Nanobody variants against a DUF1566 domain-containing protein

The surface this nanobody covers is made of strands and their neighboring loops, with aromatic and aliphatic side chains lying among charged ones. It belongs to our target, a DUF1566 domain-containing protein from Oxalobacteraceae. All structures and binding effects here are computed, and none has been tested by experiment.

Target sequence: MLLGVDGEKDQHIILLPGQATGVTWMDAIAFAVRAGGELPTRREQSLLFANLKREFEQRYYWSSEQHSALSDFAWGQSFSNGDQSIGHKGDVFRARAVRRLPI

Starting binder: QVQLVESGGGLVQPGGSLRLSCAASGFAKGGGIIRWMGWFRQAPGQGLEAVAAILTKNDKAYYADSVKGRFTISRDNSKNTLYLQMNSLRAEDTAVYYCAALASDEDDPDYYRHYWGQGTLVTVSS

Predicted complex (target, then binder):
Amino acid sequence: MLLGVDGEKDQHIILLPGQATGVTWMDAIAFAVRAGGELPTRREQSLLFANLKREFEQRYYWSSEQHSALSDFAWGQSFSNGDQSIGHKGDVFRARAVRRLPI
Amino acid sequence: QVQLVESGGGLVQPGGSLRLSCAASGFAKGGGIIRWMGWFRQAPGQGLEAVAAILTKNDKAYYADSVKGRFTISRDNSKNTLYLQMNSLRAEDTAVYYCAALASDEDDPDYYRHYWGQGTLVTVSS
Repeated sequence: MLLGVDGEKDQHIILLPGQATGVTWMDAIAFAVRAGGELPTRREQSLLFANLKREFEQRYYWSSEQHSALSDFAWGQSFSNGDQSIGHKGDVFRARAVRRLPI
Repeated sequence: QVQLVESGGGLVQPGGSLRLSCAASGFAKGGGIIRWMGWFRQAPGQGLEAVAAILTKNDKAYYADSVKGRFTISRDNSKNTLYLQMNSLRAEDTAVYYCAALASDEDDPDYYRHYWGQGTLVTVSS
């Protein structure tokens, strides 16, 4: 399902159906692969919040991005207010998958 | 009401030391369960940079490469107080330092909130 466009990369961003709940970061990655996609980047999460917020529950969802300085932390985003922050990779959050198609 | 209040900033010469404190209050009154606490900093004209974080579960600490060996993050288990001991300070450590926490809701465990302090200024200058 085509649900957005990332003009910075000349891509369609497609939000895939289904979500995982209560997953660590590594399990979130595995879920996204099984769904046929990847976890969204932080930029993609910002676009998803701006354009497709209603397709998410108002909870914290993992992104694909590790924190560059703090090992064992990864980024995610609250879909209640769009704020991005880090979580420990062993904490459990939600996951949704995206696919990307060239324009 | 949940609050994080930093203290301990100030002016110090290169090579000196400072200890920052962050008092956390209001979490037992519906503010949730703190998952991690940490220090972030912002130098003039720069973005926000992570400095250190500590997990409340087991007190495991993590540091940015730029501060490893010089800074130590710690907690007082009994007081919900976070510390940052800063030794061998350098001019590039000059920044506003913010205490931060991520907490989960007891009644809705998938719900997380971020809390930030007001910041405390550290100036490292001759």

Numbering is sequential along each chain and follows no antibody scheme. At the start, binder W36 in CDR1 and A53, L55 and Y62 in CDR2 gather around target F73, while CDR3 covers target R59, Y60, F93 and R94. We compare each mutant with the reference, the best design so far, and keep its mutations only if it ranks higher.

Problem: Does L55M disrupt association with the target?

Solution: Yes, association is predicted to weaken. Binder L55 rests against target F73 and H88, whereas the methionine mutant has no reliable pose. A branched hydrophobic side chain may fit these rings better than a flexible one.

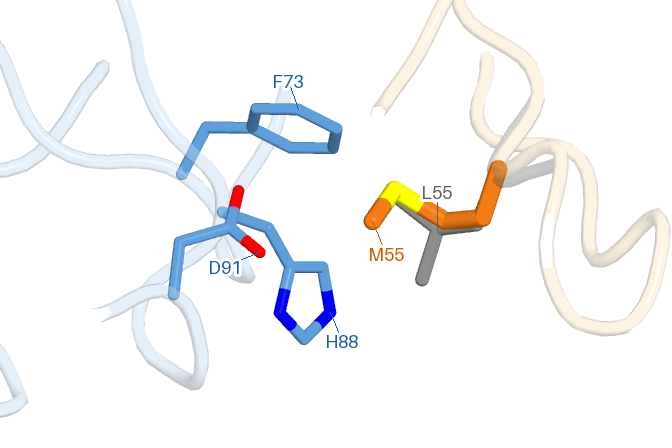
L55M is shown near target F73, H88 and D91, with the old side chain gray, the new one orange and target residues blue. Only one of the repeated predictions is pictured each time, with dashes for its possible hydrogen bonds; only those that persist from model to model count as bonds in the text.

Problem: Does the K29R mutant bind more tightly than the reference?

Solution: Yes, it is predicted to bind more tightly. Neither lysine nor arginine at this CDR1 position touches the target consistently, so contacts do not explain the gain. K29R joins the reference.

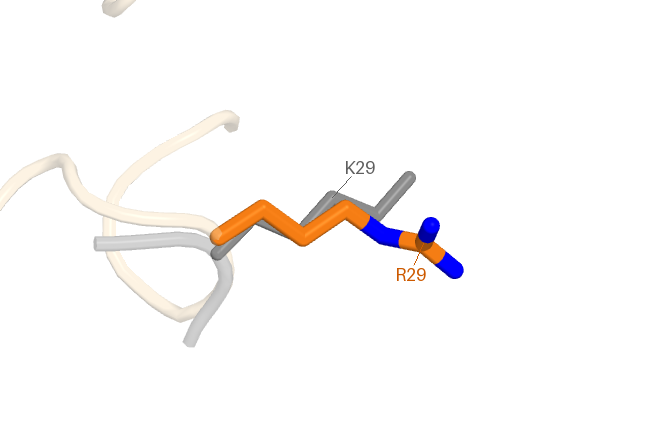
K29R is shown with no target residue near enough to draw.

Problem: Does H114M impair binding?

Solution: Yes, modeled binding is impaired. Binder H114 in CDR3 touches and hydrogen-bonds to target D83, while methionine lies against target S85. Losing a polar bond without a replacement is the likely cost.

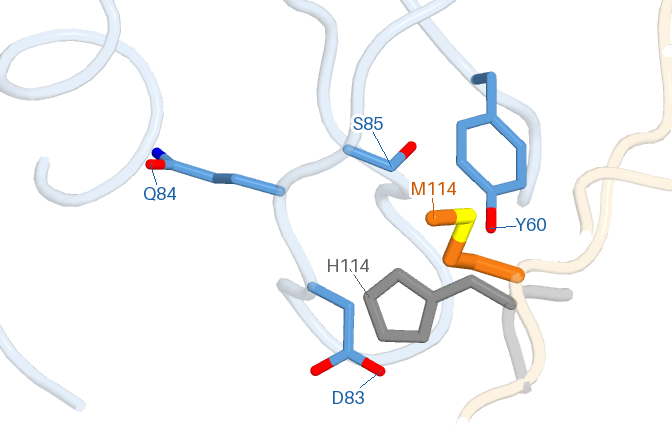
H114M is shown with target Y60, D83, Q84 and S85.

Problem: Is D110Y likely to hurt the interaction?

Solution: Yes, it is expected to hurt badly. Binder D110 in CDR3 contacts target R59 and forms a salt bridge with target R94. The mutant cannot be placed with confidence, perhaps because a bulky, neutral ring suits these arginines poorly.

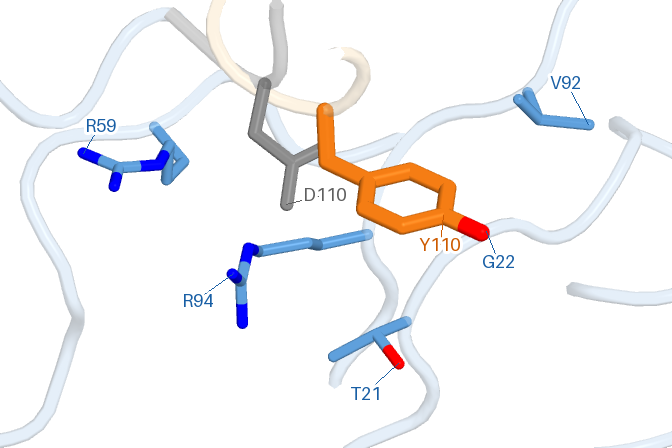
D110Y is shown with target G22, R59 and R94.

Problem: Does W36Y disrupt association?

Solution: Yes, severe disruption is predicted. Binder W36 lies against target F73 and I86 and hydrogen-bonds to the I86 backbone. Tyrosine yields no dependable complex, suggesting that it cannot match the indole's combination of a broad face and a well-placed donor.

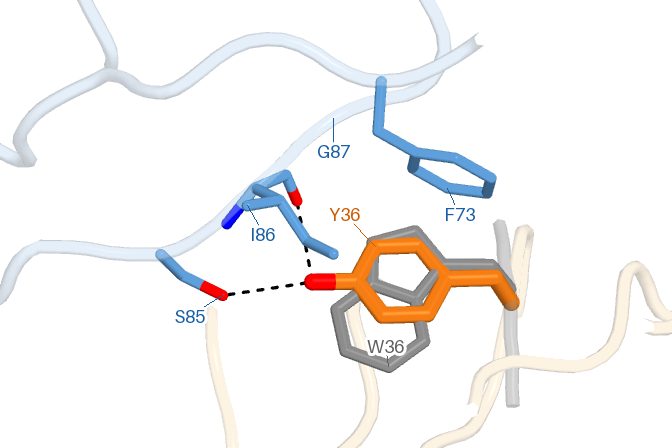
W36Y is shown beside target F73, S85, I86 and G87.

Problem: Does the K60Y mutant hold the target more tightly than the reference?

Solution: No, computed binding is far weaker. Binder K60 in CDR2 only grazes target D72, yet the mutant has no convincing pose. Charge attraction may matter, but so faint a contact hardly explains so large a loss.

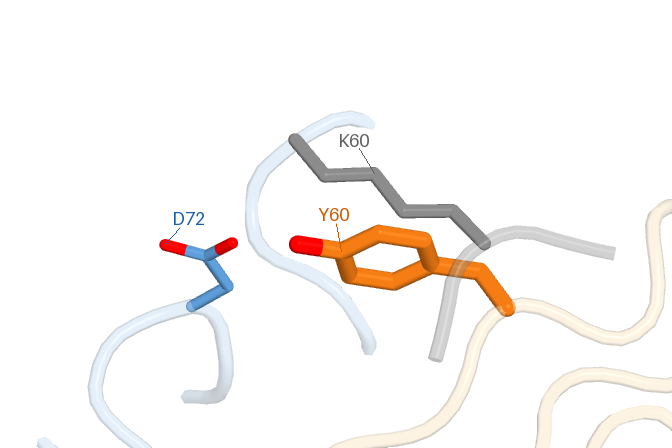
Binder mutation K60Y is shown beside target D72.

Problem: Does D110N impair binding?

Solution: Yes, predicted binding is greatly impaired. Asparagine is about the size of aspartate but cannot form its salt bridge to target R94, and the mutant's placement is uncertain. This points to the negative charge as the feature that counts.

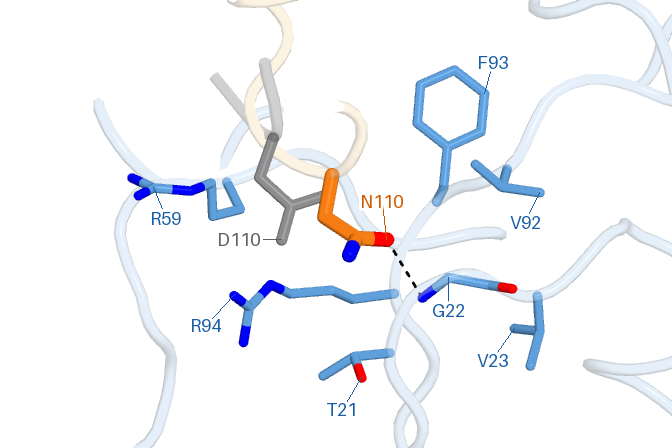
D110N is shown among target G22, R59, V92, F93 and R94.

Problem: Would you expect A53D to hurt the interaction?

Solution: Yes, the model indicates serious harm. Binder A53 sits against target F73, and no trustworthy pose emerges with aspartate. Pressing a larger, charged group against that ring probably crowds it and strips water from the carboxylate.

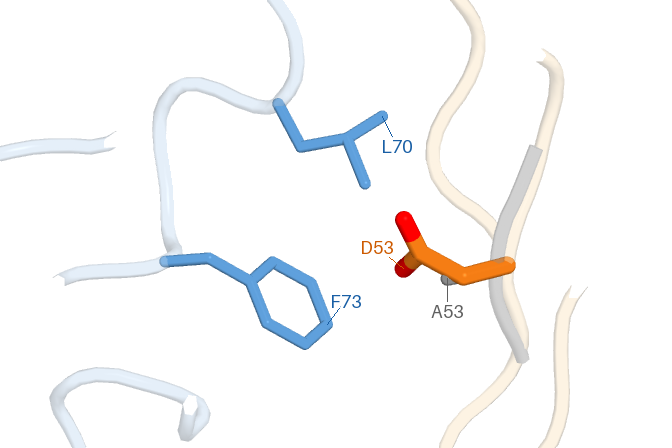
A53D is laid onto the earlier design's pose, beside target L70 and F73.

Problem: Does L55S disrupt association?

Solution: Yes, modeled association suffers greatly. Leucine reaches target F73 and H88, while the serine mutant finds no clear binding position. Serine is presumably too short and polar to cover those rings.

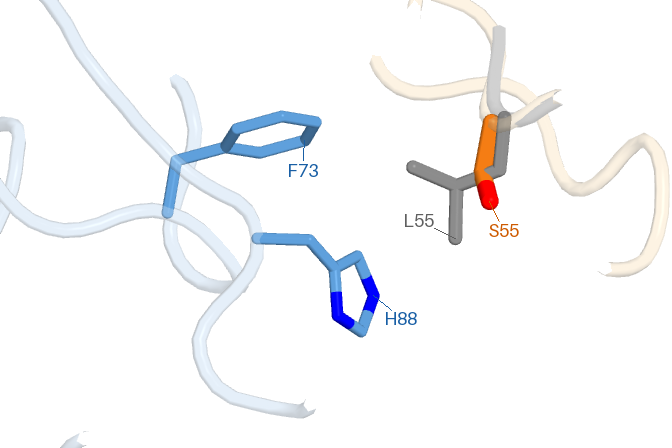
L55S is shown with target F73 and H88.

Problem: Does the L55N+L102I mutant bind more tightly than the reference?

Solution: No, binding is predicted to be much weaker. Binder L55 meets target F73 and H88, and binder L102 in CDR3 meets target F93. The double mutant cannot be positioned reliably. Earlier losses at position 55 make the polar asparagine a suspect, but isoleucine's different branching could also contribute.

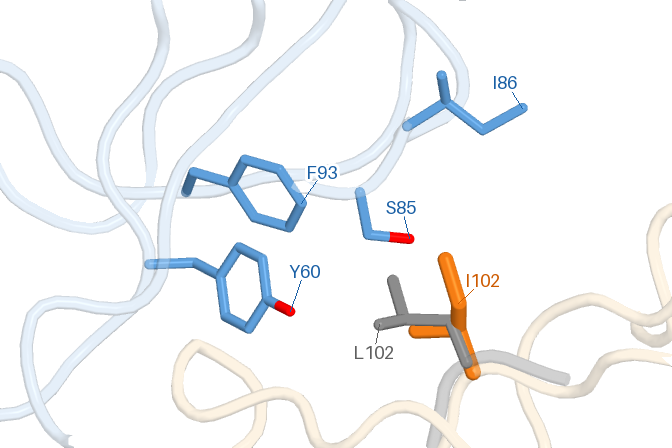
L102I is shown with the mutant laid onto the earlier design's pose, near target Y60, I86 and F93.

Problem: Does Y111A impair binding?

Solution: Yes, computed binding is impaired. Alanine at this CDR3 position still touches target R59, as tyrosine does, but probably offers it less surface. Elsewhere, binder L55 loses target F73, and binder H114 trades packing against target D83 for contact with target Y60 and a hydrogen bond to target S85.

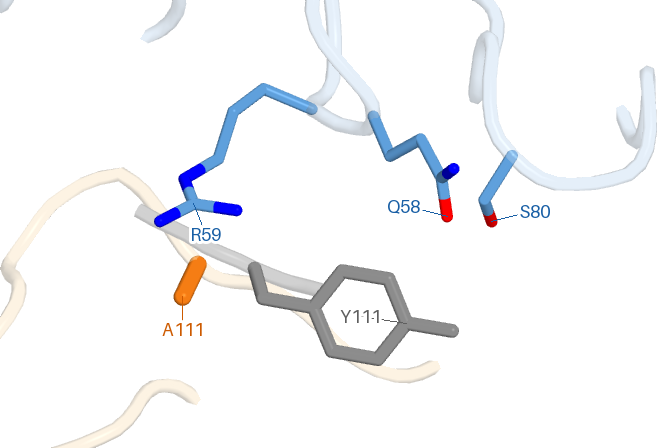
Y111A is shown with target Q58, R59 and S80.

Problem: Is H114R likely to hurt the interaction?

Solution: No, it is expected to help a great deal. Where histidine hydrogen-bonds to target D83, arginine forms a salt bridge, and it also contacts target S85 and hydrogen-bonds to the backbone of target Q84. Its reach and positive charge seem well suited to this strand. The reference now carries K29R+H114R.

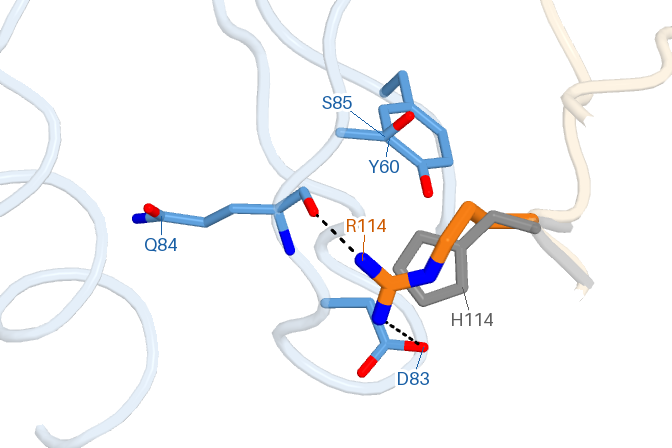
H114R is shown alongside target D83, Q84 and S85.

Problem: Does R35Y disrupt association?

Solution: Yes, predicted association is badly disrupted. Binder R35 in CDR1 merely brushes target D91. Tyrosine contacts target D91 and F93 and hydrogen-bonds to D91 and the target H88 backbone, while binder K57 gains a salt bridge to D91. However, binder W36 loses target F73, binder L102 loses target F93, and binder Y62 loses its hydrogen bond to target D72. The new contacts apparently displace more valuable ones.

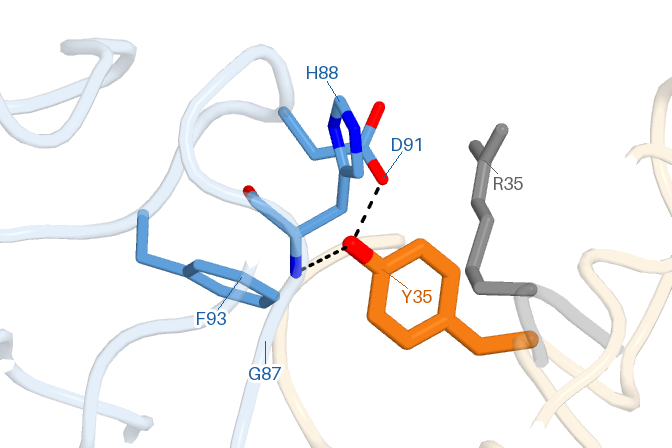
R35Y is shown near target H88, D91 and F93.

Problem: Does the Y112P mutant bind more tightly than the reference?

Solution: No, modeled binding is weaker. Proline at this CDR3 position keeps tyrosine's contacts with target Y60 and F93 but loses target V92, including a hydrogen bond to its backbone. Binder L102 loses target Y60 and F93, and the bond from binder Y62 to target D72 goes too, although binder R35 gains packing and a salt bridge with target D91. Proline's rigidity and lack of a donor may be responsible.

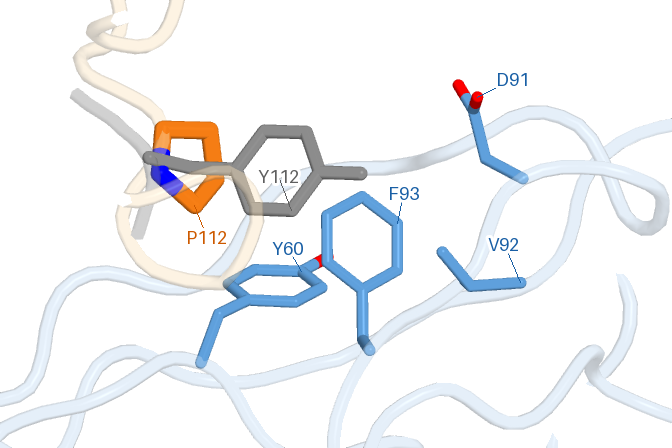
Y112P is shown with target Y60, V92 and F93.

Problem: Does D110Y+Y111H impair binding?

Solution: Yes, a loss of binding is predicted. Binder Y110 gives up the salt bridge to target R94 and makes a backbone-to-backbone hydrogen bond with target Y60. Binder H111 leaves target R59 and hydrogen-bonds to target S80. Binder Y62, L102 and Y112 also lose interactions. The drop is milder than for D110Y alone, but the reference has changed, so we cannot credit Y111H.

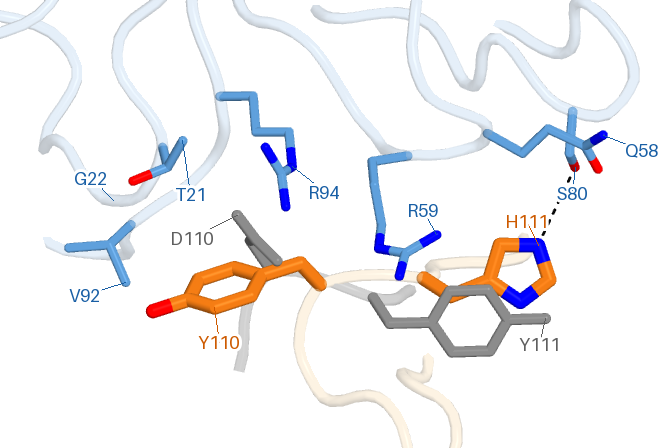
D110Y+Y111H is shown among target R59, S80, V92 and R94.

Problem: Would you expect I34P+Y112N to hurt the interaction?

Solution: No, the prediction is that it helps. Binder position 34 in CDR1 makes no lasting target contact before or after. Binder N112 no longer packs against target V92 but retains the hydrogen bond to its backbone and the contacts with target Y60 and F93. Binder R35 now rests on target D91, and binder D110 touches target G22 and hydrogen-bonds to its backbone. Proline may stiffen CDR1, or asparagine may let CDR3 settle, but neither is tested alone. Both join the reference.

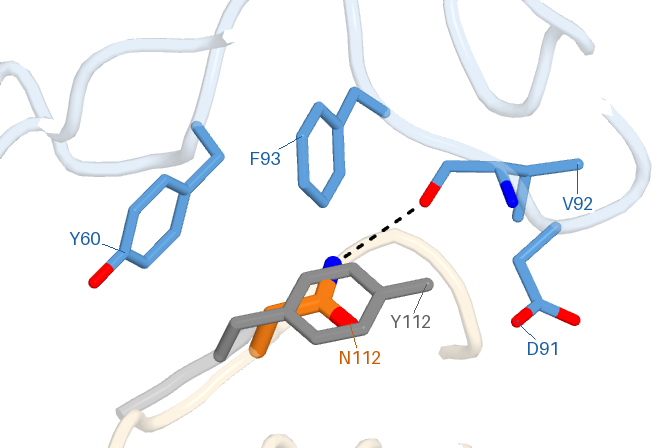
Y112N is shown with target Y60, D91, V92 and F93.

Problem: Does R114Y disrupt association?

Solution: No, computed association is about the same. Tyrosine forfeits the salt bridge to target D83 but keeps target S85, adds target Y60 and I86, and hydrogen-bonds to the I86 backbone. Binder W36 switches its hydrogen bond from that backbone to target D91, amid other rearrangements. Gains and losses seem to cancel, and the reference keeps R114.

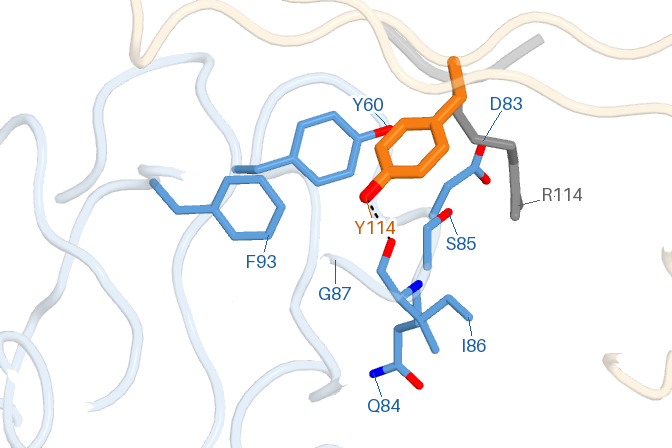
R114Y is shown beside target Y60, D83, S85 and I86.

Problem: Does the D108E mutant bind more tightly than the reference?

Solution: No, predicted binding is essentially unchanged. Either acid at this CDR3 position forms a salt bridge with target R59, so the extra length appears tolerable, although binder D110 loses its own bridge to that arginine and some CDR2 packing shifts. The reference keeps D108.

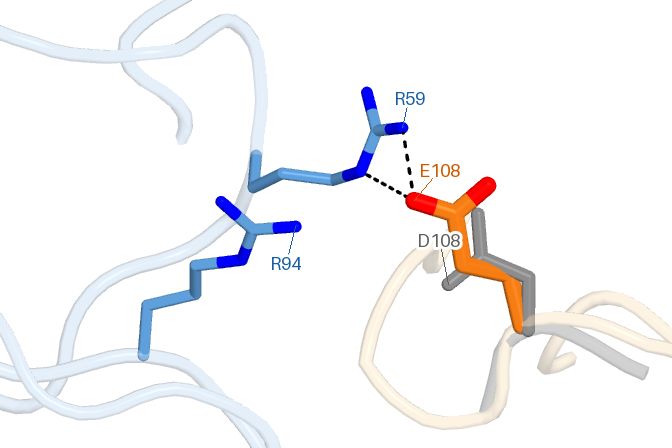
D108E is shown with target R59 and R94.

The best design overall carries K29R+I34P+Y112N+H114R. It has a confidently modeled interface and is predicted to bind far better than the start.

Final binder: QVQLVESGGGLVQPGGSLRLSCAASGFARGGGIPRWMGWFRQAPGQGLEAVAAILTKNDKAYYADSVKGRFTISRDNSKNTLYLQMNSLRAEDTAVYYCAALASDEDDPDYNRRYWGQGTLVTVSS

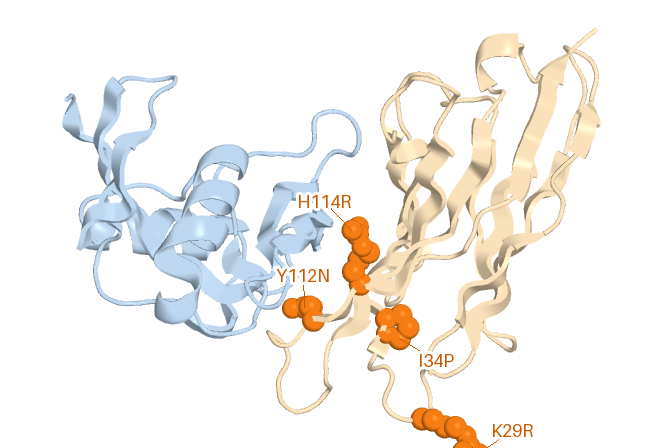
The final complex is shown with the target pale blue, the binder pale orange and the side chains that differ from the start as orange spheres.

What, then, does this target want from a binder? Around target F73, I86 and H88, the predictions favor closely fitted nonpolar side chains: tryptophan at binder position 36, a small alanine at 53 and leucine at 55. Binder Y62 and K60 border this patch, both bonding to target D72 in the final model, while binder L102 covers target F93.

Facing target R59 and R94, the predictions favor aspartate at binder position 110, either acid at 108 and tyrosine over alanine at 111. Binder position 114 does best with a large side chain that bonds to the target strand running from D83 to I86, with arginine and tyrosine faring alike. At binder position 112, the favored designs keep a hydrogen bond to the target V92 backbone, and asparagine is supported only together with binder P34. Binder R29 helps without a steady contact.

The predictions argue against neutralizing binder D110, putting an acid or a small polar side chain against target F73, and placing proline at binder position 112 or tyrosine at 35 or 60. They favor judging every new contact alongside what the rest of the interface gives up for it.